Mutating a minibinder against a Sporomusa response regulatory domain

The target was a response regulatory domain-containing protein from Sporomusa.

Target sequence: MNILLVDDDAGSLLGMKFAIEMMGYTCDDCLSPLEAIEKYFPERHDVAVIDYQMPGLNGFEVLQKMRIKNPALKAIIISGCINIKAETEGQPYILLKKPLGDDFFQALKEIEISSMQAGTTLRENVE

Starting binder sequence: MTEIEILIKILKRPEKGKSKDSKINEYPDRLEDIFKIYEKQGITDDELEFGKFFLKKLKKMSN

Predicted starting complex, target first:
């Protein structure tokens, strides 16, 4: 499973990349929204892990641009605040609140299991 | 920050026979690179808490 990781804080970026690679996943990292949009490649990247609070474009805006290339892109959005309002309508994503812990590792495992069960209907939201 | 510094120093100590897994042997150098960024920029509370959790997880794997 190949992850595109986006965070404008270099310390957070390297720390999360190390954790992702320790799980046995491949990870490409980006320090900016622009780099992420340019670097995103649907045939390589299975999952986007995107920090919400970035200069220029927030994490939902970056996800929206990536989903132009792949509407089925699976995503984790990371935020210091859970009261953020999504700008994208109805599209599924996992929202994790900082500080990250075991929930980060579990979210990645859940996405991996869903990918291995290709053809199974995934229900992210019951509302 | 002091707890993270102590754990990094413990993990960085060269120990023969500690592990044959080559990924685990890379962890001290990668942690040092991250620590250097935090020394230069400062560390946020969220980064510190994730770092504490992650270092505990790594320590369990190295035993």
């Amino acid at each position: 499973m190949n992850i595109l990781l986006v965070d404008d804080d270099a310390g957070s970026l390297l720390g999360m990349k190390f954790a992702i690679e320790m799980m046995g996943y491949t990870c490409d990292d980006c320090l900016s929204p622009l780099e992420a949009i340019e670097k995103y490649f649907p045939e390589r990247h299975d999952v986007a892990v995107i920090d919400y609070q970035m200069p220029g474009l927030n994490g939902f805006e970056v996800l929206q641009k990536m989903r132009i290339k792949n509407p089925a892109l699976k995503a984790i959005i990371i935020s210091g605040c859970i009261n953020i309002k999504a700008e994208t309508e109805g599209q599924p994503y996992i929202l994790l609140k900082k500080p990250l812990g075991d929930d980060f590792f579990q979210a990645l495992k859940e996405i991996e299991i869903s990918s291995m069960q290709a053809g199974t209907t995934l229900r992210e939201n019951v509302e | 920050m002091t707890e993270i510094e102590i754990l990094i120093k413990i993990l960085k100590r060269p120990e023969k026979g500690k592990s044959k897994d080559s990924k685990i042997n890379e962890y001290p150098d990668r942690l040092e690179d991250i620590f250097k960024i935090y020394e230069k920029q400062g560390i946020t509370d969220d980064e510190l808490e994730f770092g504490k959790f992650f270092l505990k997880k790594l320590k369990k794997m190295s035993n």

All structures and binding changes described here were computed by a model, and none was measured.

Step 1 made I10→T, K23→R and E47→Q, in binder helices 1, 2 and 3 respectively. The starting binder could not be placed reliably on the target, so the old residues had no assignable contacts. Together the mutations probably improved binding, as modelled. Q47 hydrogen-bonded to target D9 and S12, while T10 and R23 made no lasting contact. Removing a negative charge near D9 may have helped, though this was not isolated. The variant became the baseline.

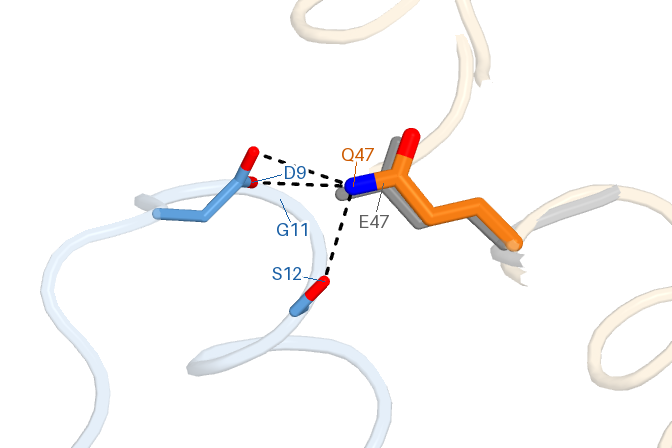
E47→Q near target D9, G11 and S12, with the old side chain gray, the new one orange and target residues blue. In every panel, a dashed line is a polar contact in that particular model; the text counts only contacts that most of the models share.

Step 2 made S22→E in helix 2 and F53→V and F54→L in helix 3. S22 had no steady partner, F53 lay against target G101, D102 and F105, and F54 against target F18, A19, M22 and F105. The computed call: better. E22 stayed free, V53 kept only G101, and L54 touched target G15, F18, A19 and F105. Binder F50 gained target G15 and A19, binder K57 formed a salt bridge with target D102, and binder Q41 lost a hydrogen bond to target D9. The smaller side chains may have let helix 3 settle closer. All three were kept.

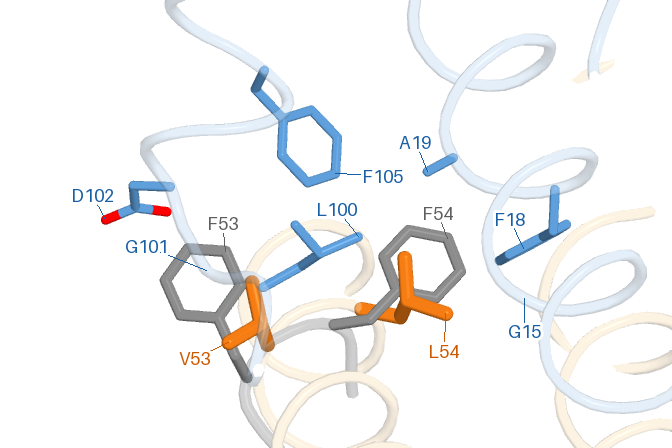
F54→L and F53→V among target G15, F18, A19, G101, D102 and F105.

Step 3 made F50→S in helix 3, where the ring sat among target G15, M16, A19, L100, F104 and F105. Once it was made, the predicted interaction was severely undermined. The binder no longer had a reliable placement, presumably because a small polar serine could not fill this hydrophobic pocket. F50 stayed.

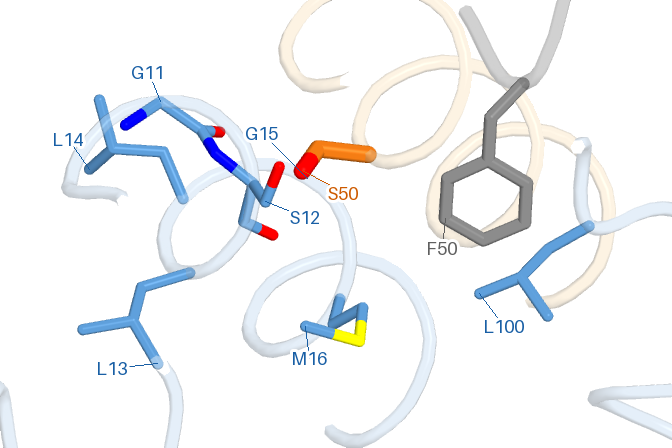
F50→S overlaid on the baseline pose, near target G15, M16 and L100.

Step 4 made L54→R, a helical turn further on, where leucine rested on target G15, F18, A19 and F105. The prediction was that, if this change were made, the binder would bind far worse. No dependable complex emerged. Burying a long, charged side chain on that nonpolar surface was likely costly, and L54 was retained.

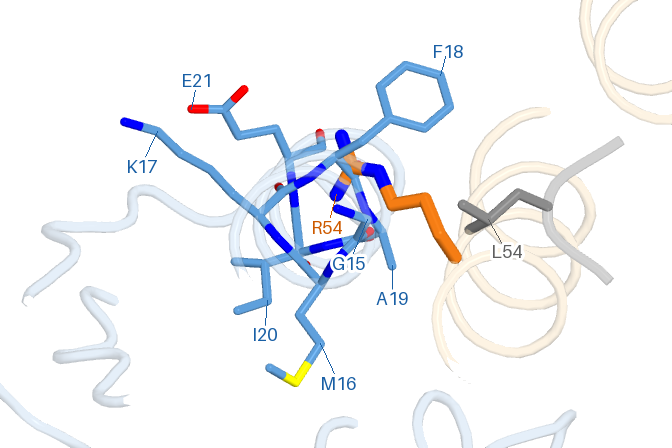
L54→R overlaid on the baseline pose, near target G15, F18 and A19.

Step 5 made F50→M, V53→Y and L58→W, all in helix 3. F50 filled its pocket, V53 touched target G101, and L58 grazed target M22. With these in place, the modelled binder appeared to underperform the baseline. M50 reached only target L100. Y53 lay against target G101, D102 and F105 and hydrogen-bonded to the side chain and backbone of D102, while W58 still only brushed M22. Lost pocket packing may have outweighed the tyrosine's new contacts. None was kept.

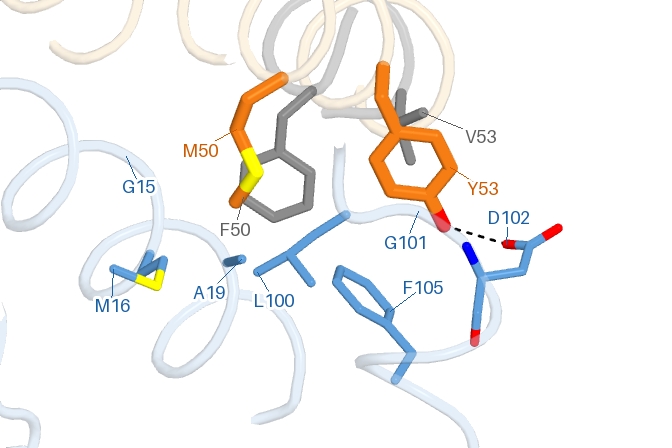
F50→M and V53→Y among target M16, A19, L100, G101, D102 and F105.

Step 6 made R30→P in helix 2, where arginine leaned on target F18 and formed a salt bridge with target E21. By the prediction, it probably impaired binding greatly. The binder could not be docked with confidence. Proline cannot form that salt bridge and tends to break helices, and either could have been responsible. R30 stayed.

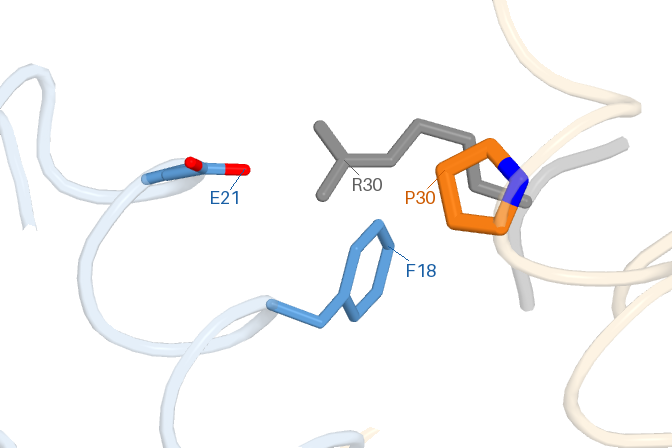
R30→P overlaid on the baseline pose, beside target F18 and E21.

Step 7 made L31→D at the next position, where leucine also touched target F18. The computed call: much worse. The model found no convincing bound arrangement. A carboxylate is a poor partner for an aromatic face, which likely explained the loss. The baseline kept L31.

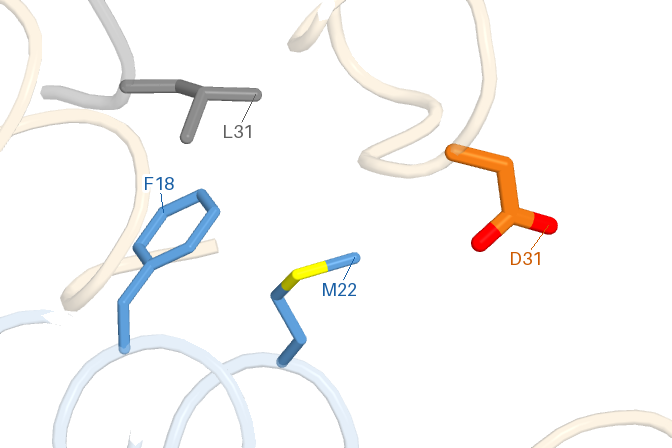
L31→D overlaid on the baseline pose, beside target F18 and M22.

Step 8 made L58→V in helix 3, where leucine only just reached target M22. Once it was made, the predicted interaction was strengthened. V58 rested against target F18, suggesting that the shorter, branched side chain fitted better into the nonpolar cluster around that ring. It was carried forward.

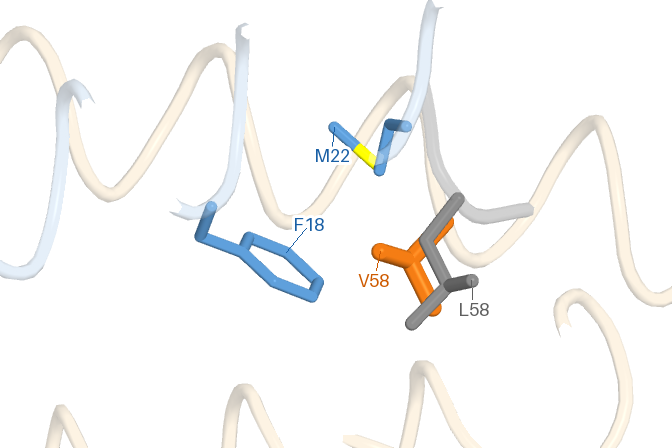
L58→V beside target F18 and M22.

Step 9 made Y27→L and D29→A in helix 2, with L55→T and K57→R in helix 3. Y27 covered target F18 and M22, K57 paired with target D102 and touched target F105, and D29 and L55 had no regular partners. If these changes were made, the binder was expected to bind better. L27 kept the tyrosine's contacts, R57 kept the lysine's and added M22, and A29 and T55 stayed off the target. Binder R23 gained a hydrogen bond to the backbone of target E21, while binder Q47 lost its bond to target D9. Arginine's longer reach may have contributed, but the effects were not separated. All four entered the baseline.

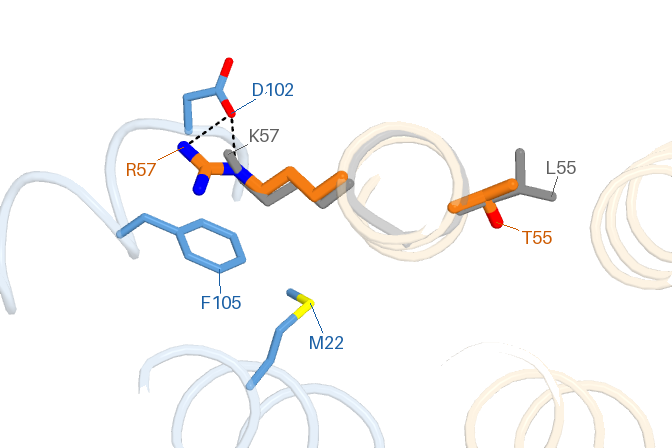
K57→R and L55→T, with target M22, D102 and F105.

Step 10 made Q41→Y in helix 2, where glutamine no longer had a steady target contact. With it in place, the modelled binder appeared to fall far short of the baseline. Y41 found no partner either. Binder E5 and I8 newly touched target L31 and A10 respectively, binder K12 formed a salt bridge with target D29, and binder R23 lost its bond to target E21. This hinted at an unfavorable rearrangement involving helix 1, though the cause was unclear. Q41 stayed.

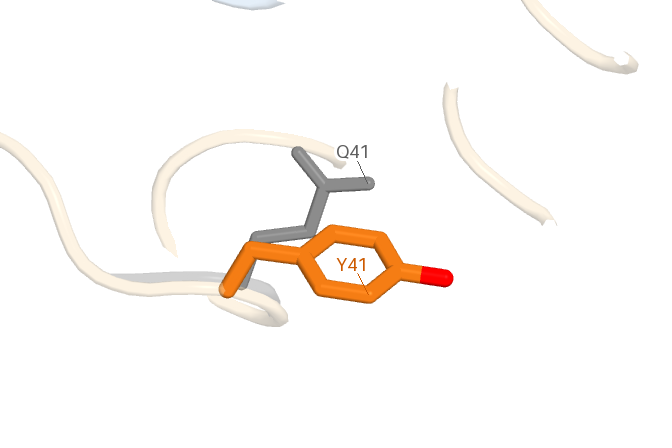
Q41→Y, with no target residue close enough to draw.

Step 11 made K20→E in a binder loop, where lysine had no consistent contact with the target. As modelled, it probably impaired binding. E20 had none either, so contacts did not explain the result. Reversing the charge might have added long-range repulsion from this acidic target. K20 was retained.

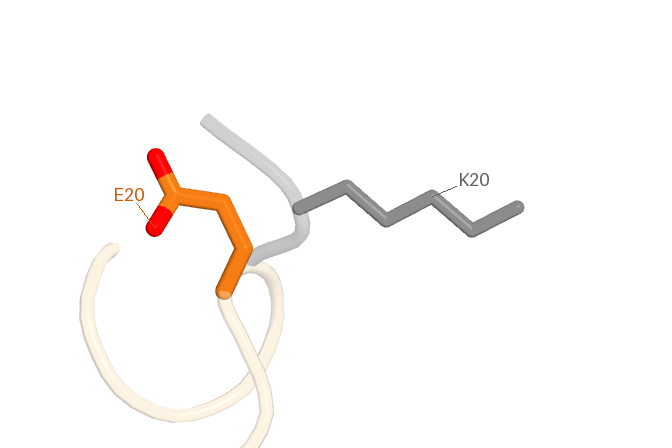
K20→E, with the earlier binder overlaid on the new pose and no target residue nearby.

Step 12 made L7→M in helix 1, R30→Q in helix 2, and Q47→N and M61→L in helix 3. L7 had no steady partner, R30 engaged target F18 and E21, Q47 by then rested on target G11, and M61 touched target M22. The computed call: far worse. The binder shifted on the target. Q30 kept F18 but lacked the salt bridge, N47 hydrogen-bonded to target S12, L61 kept M22, and M7 stayed free. Binder R23 also lost its bond to E21. Losing these polar links to E21 was a plausible cause, though not isolated. The set was dropped.

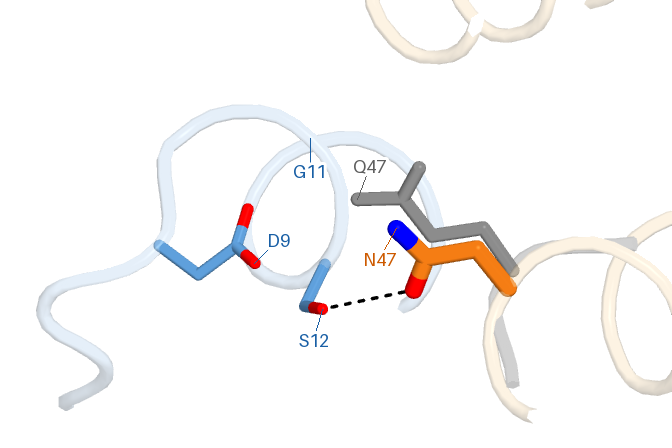
Q47→N near target D9, G11 and S12.

Step 13 made E49→N in helix 3, where glutamate lay against P99 in a target loop. Once it was made, the predicted interaction was badly undermined. N49 still touched P99. Binder I8 and L11 gained target L14 while binder I37 lost it, binder K12 reached target D29, and binder R23 lost its bond to target E21. Asparagine is a weaker helix former and may have disturbed the binder's packing, but the local contact offered no explanation. E49 stayed.

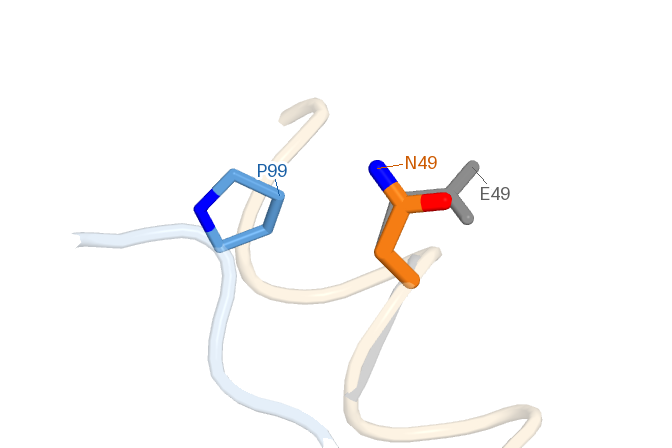
E49→N beside target P99.

Step 14 made P14→L in a binder loop, where proline had no lasting target contact. The prediction was that, if this change were made, the binder would bind better. The new leucine also stayed off the target, and binder R23 lost its bond to the backbone of target E21, so that bond seemed dispensable. The contacts did not account for the gain, although a less constrained loop was one possibility. The mutation joined the baseline.

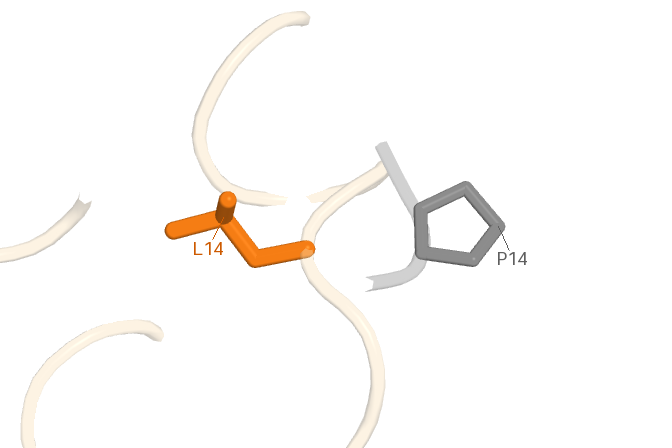
P14→L, with no target residue close enough to draw.

Step 15 made S19→F in a loop, with K36→Q and Q41→Y in helix 2. None of the old residues touched the target consistently. With these in place, the modelled binder appeared to underperform the baseline by a wide margin. Its position on the target became uncertain. Q41→Y had been damaging alone and may have been so again, leaving the other two unresolved. All were discarded.

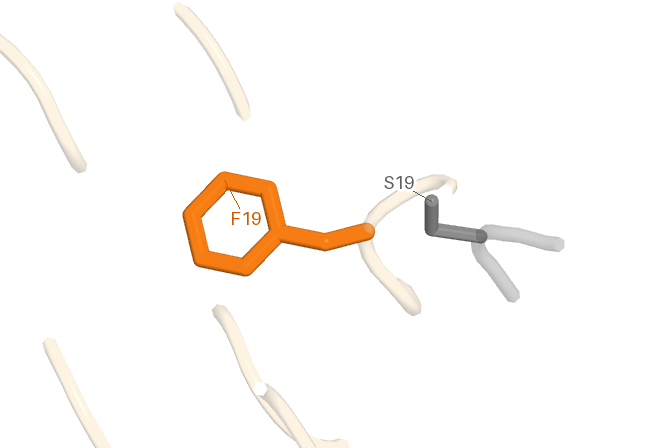
S19→F overlaid on the baseline pose, with no target residue nearby.

Step 16 made L27→I and I34→E in helix 2, with F50→Y and R57→Y in helix 3. L27 touched target F18 and M22, I34 touched target L14 and F18, F50 occupied its pocket, and R57 engaged target M22, D102 and F105. By the prediction, the combination probably impaired binding severely. No trustworthy complex was obtained. A charge on the nonpolar patch, a hydroxyl in the pocket and a lost salt bridge were all possible causes. The baseline was unchanged.

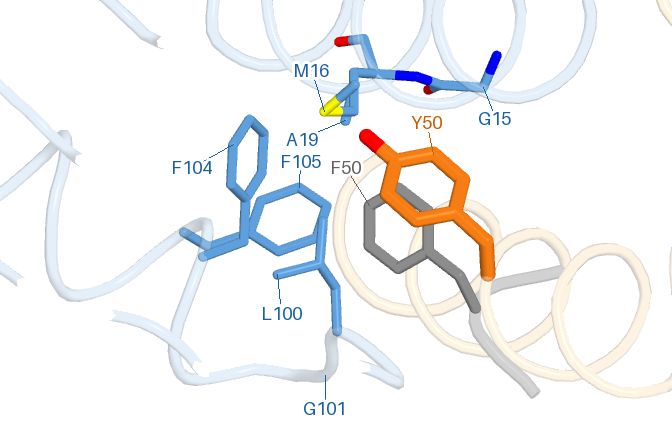
F50→Y overlaid on the baseline pose, among target G15, M16, A19, L100, F104 and F105.

Step 17 made K60→E near the end of helix 3, where lysine had no regular target partner. The computed call: little or no difference. E60 had no partner either, and the position probably faced solvent, where either charge could be accommodated. The baseline kept K60.

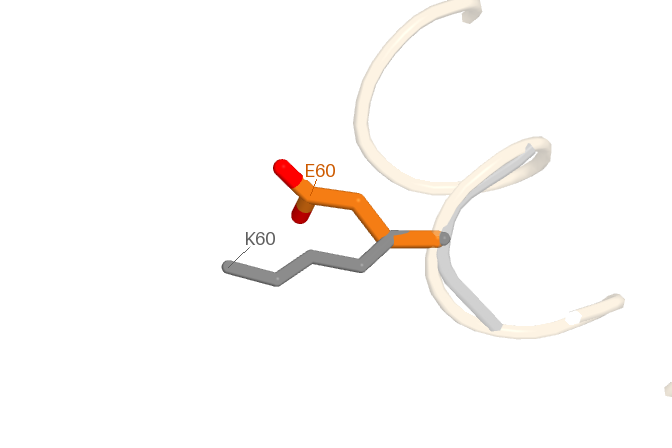
K60→E, with no target residue close enough to draw.

Step 18 made Y38→N in helix 2, where tyrosine lay on target G11 and hydrogen-bonded to the backbone of target G11 and G15. Once it was made, the predicted interaction was greatly weakened. N38 only skimmed G11. Asparagine is polar too, but it was probably too short to reach the backbone that these glycines leave exposed. Y38 stayed.

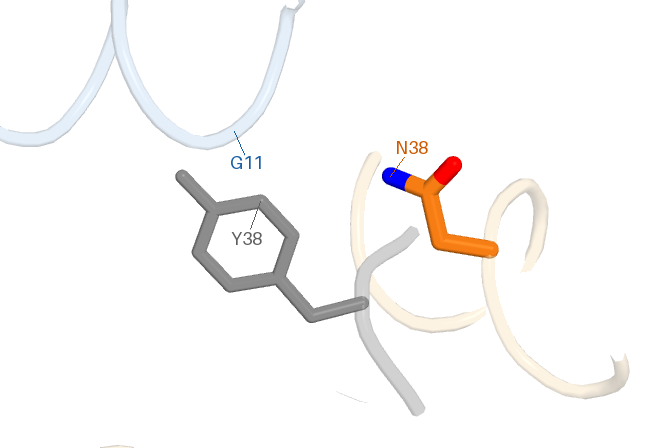
Y38→N beside target G11, with the earlier binder overlaid on the new pose.

The best design was the baseline set at step 14, carrying I10→T, P14→L, S22→E, K23→R, Y27→L, D29→A, E47→Q, F53→V, F54→L, L55→T, K57→R and L58→V. It was predicted to bind far better than the start, with a confidently modelled interface.

Final binder sequence: MTEIEILIKTLKRLEKGKSKDERINELPARLEDIFKIYEKQGITDDQLEFGKVLTKRVKKMSN

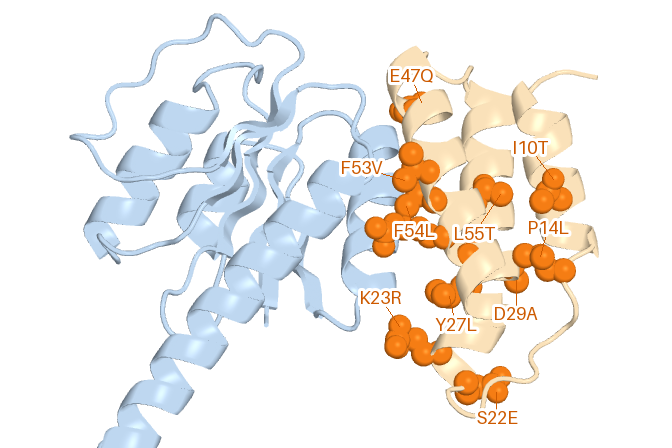
The final complex, with the target pale blue, the binder pale orange and side chains that differ from the start as orange spheres.

The predictions favored a binder that laid helices 2 and 3 over the target's hydrophobic surface. Binder position 50 did best as phenylalanine, in the pocket formed by target G15, M16, A19, L100, F104 and F105. Beside it, modest aliphatic side chains were favored: V53 and L54, which arrived together, and V58, which helped alone. Binder L27, L31, I34, L54 and V58 surrounded target F18, while binder I37 and M61 extended the nonpolar cover to target L14 and M22 respectively.

Around that core, the favored design used long polar side chains. Binder Y38 reached the backbone of target G11 and G15, and binder R30 and R57 paired with target E21 and D102 respectively. Binder R23 hydrogen-bonded to the backbone of target M22, and binder D46 and E49 lay along the target loop at K98 and P99. Away from the interface, leucine at binder position 14 and lysine at 20 were preferred, for reasons the contacts did not reveal.

The predictions argued against a small polar residue at binder position 50, a charge at 31 or 54, proline at 30, asparagine at 38 or 49, and tyrosine at 41. Additional contacts were not enough by themselves, since several variants gained some and still fared worse. The favored pattern was a closely fitted hydrophobic core with its surrounding hydrogen bonds and salt bridges intact.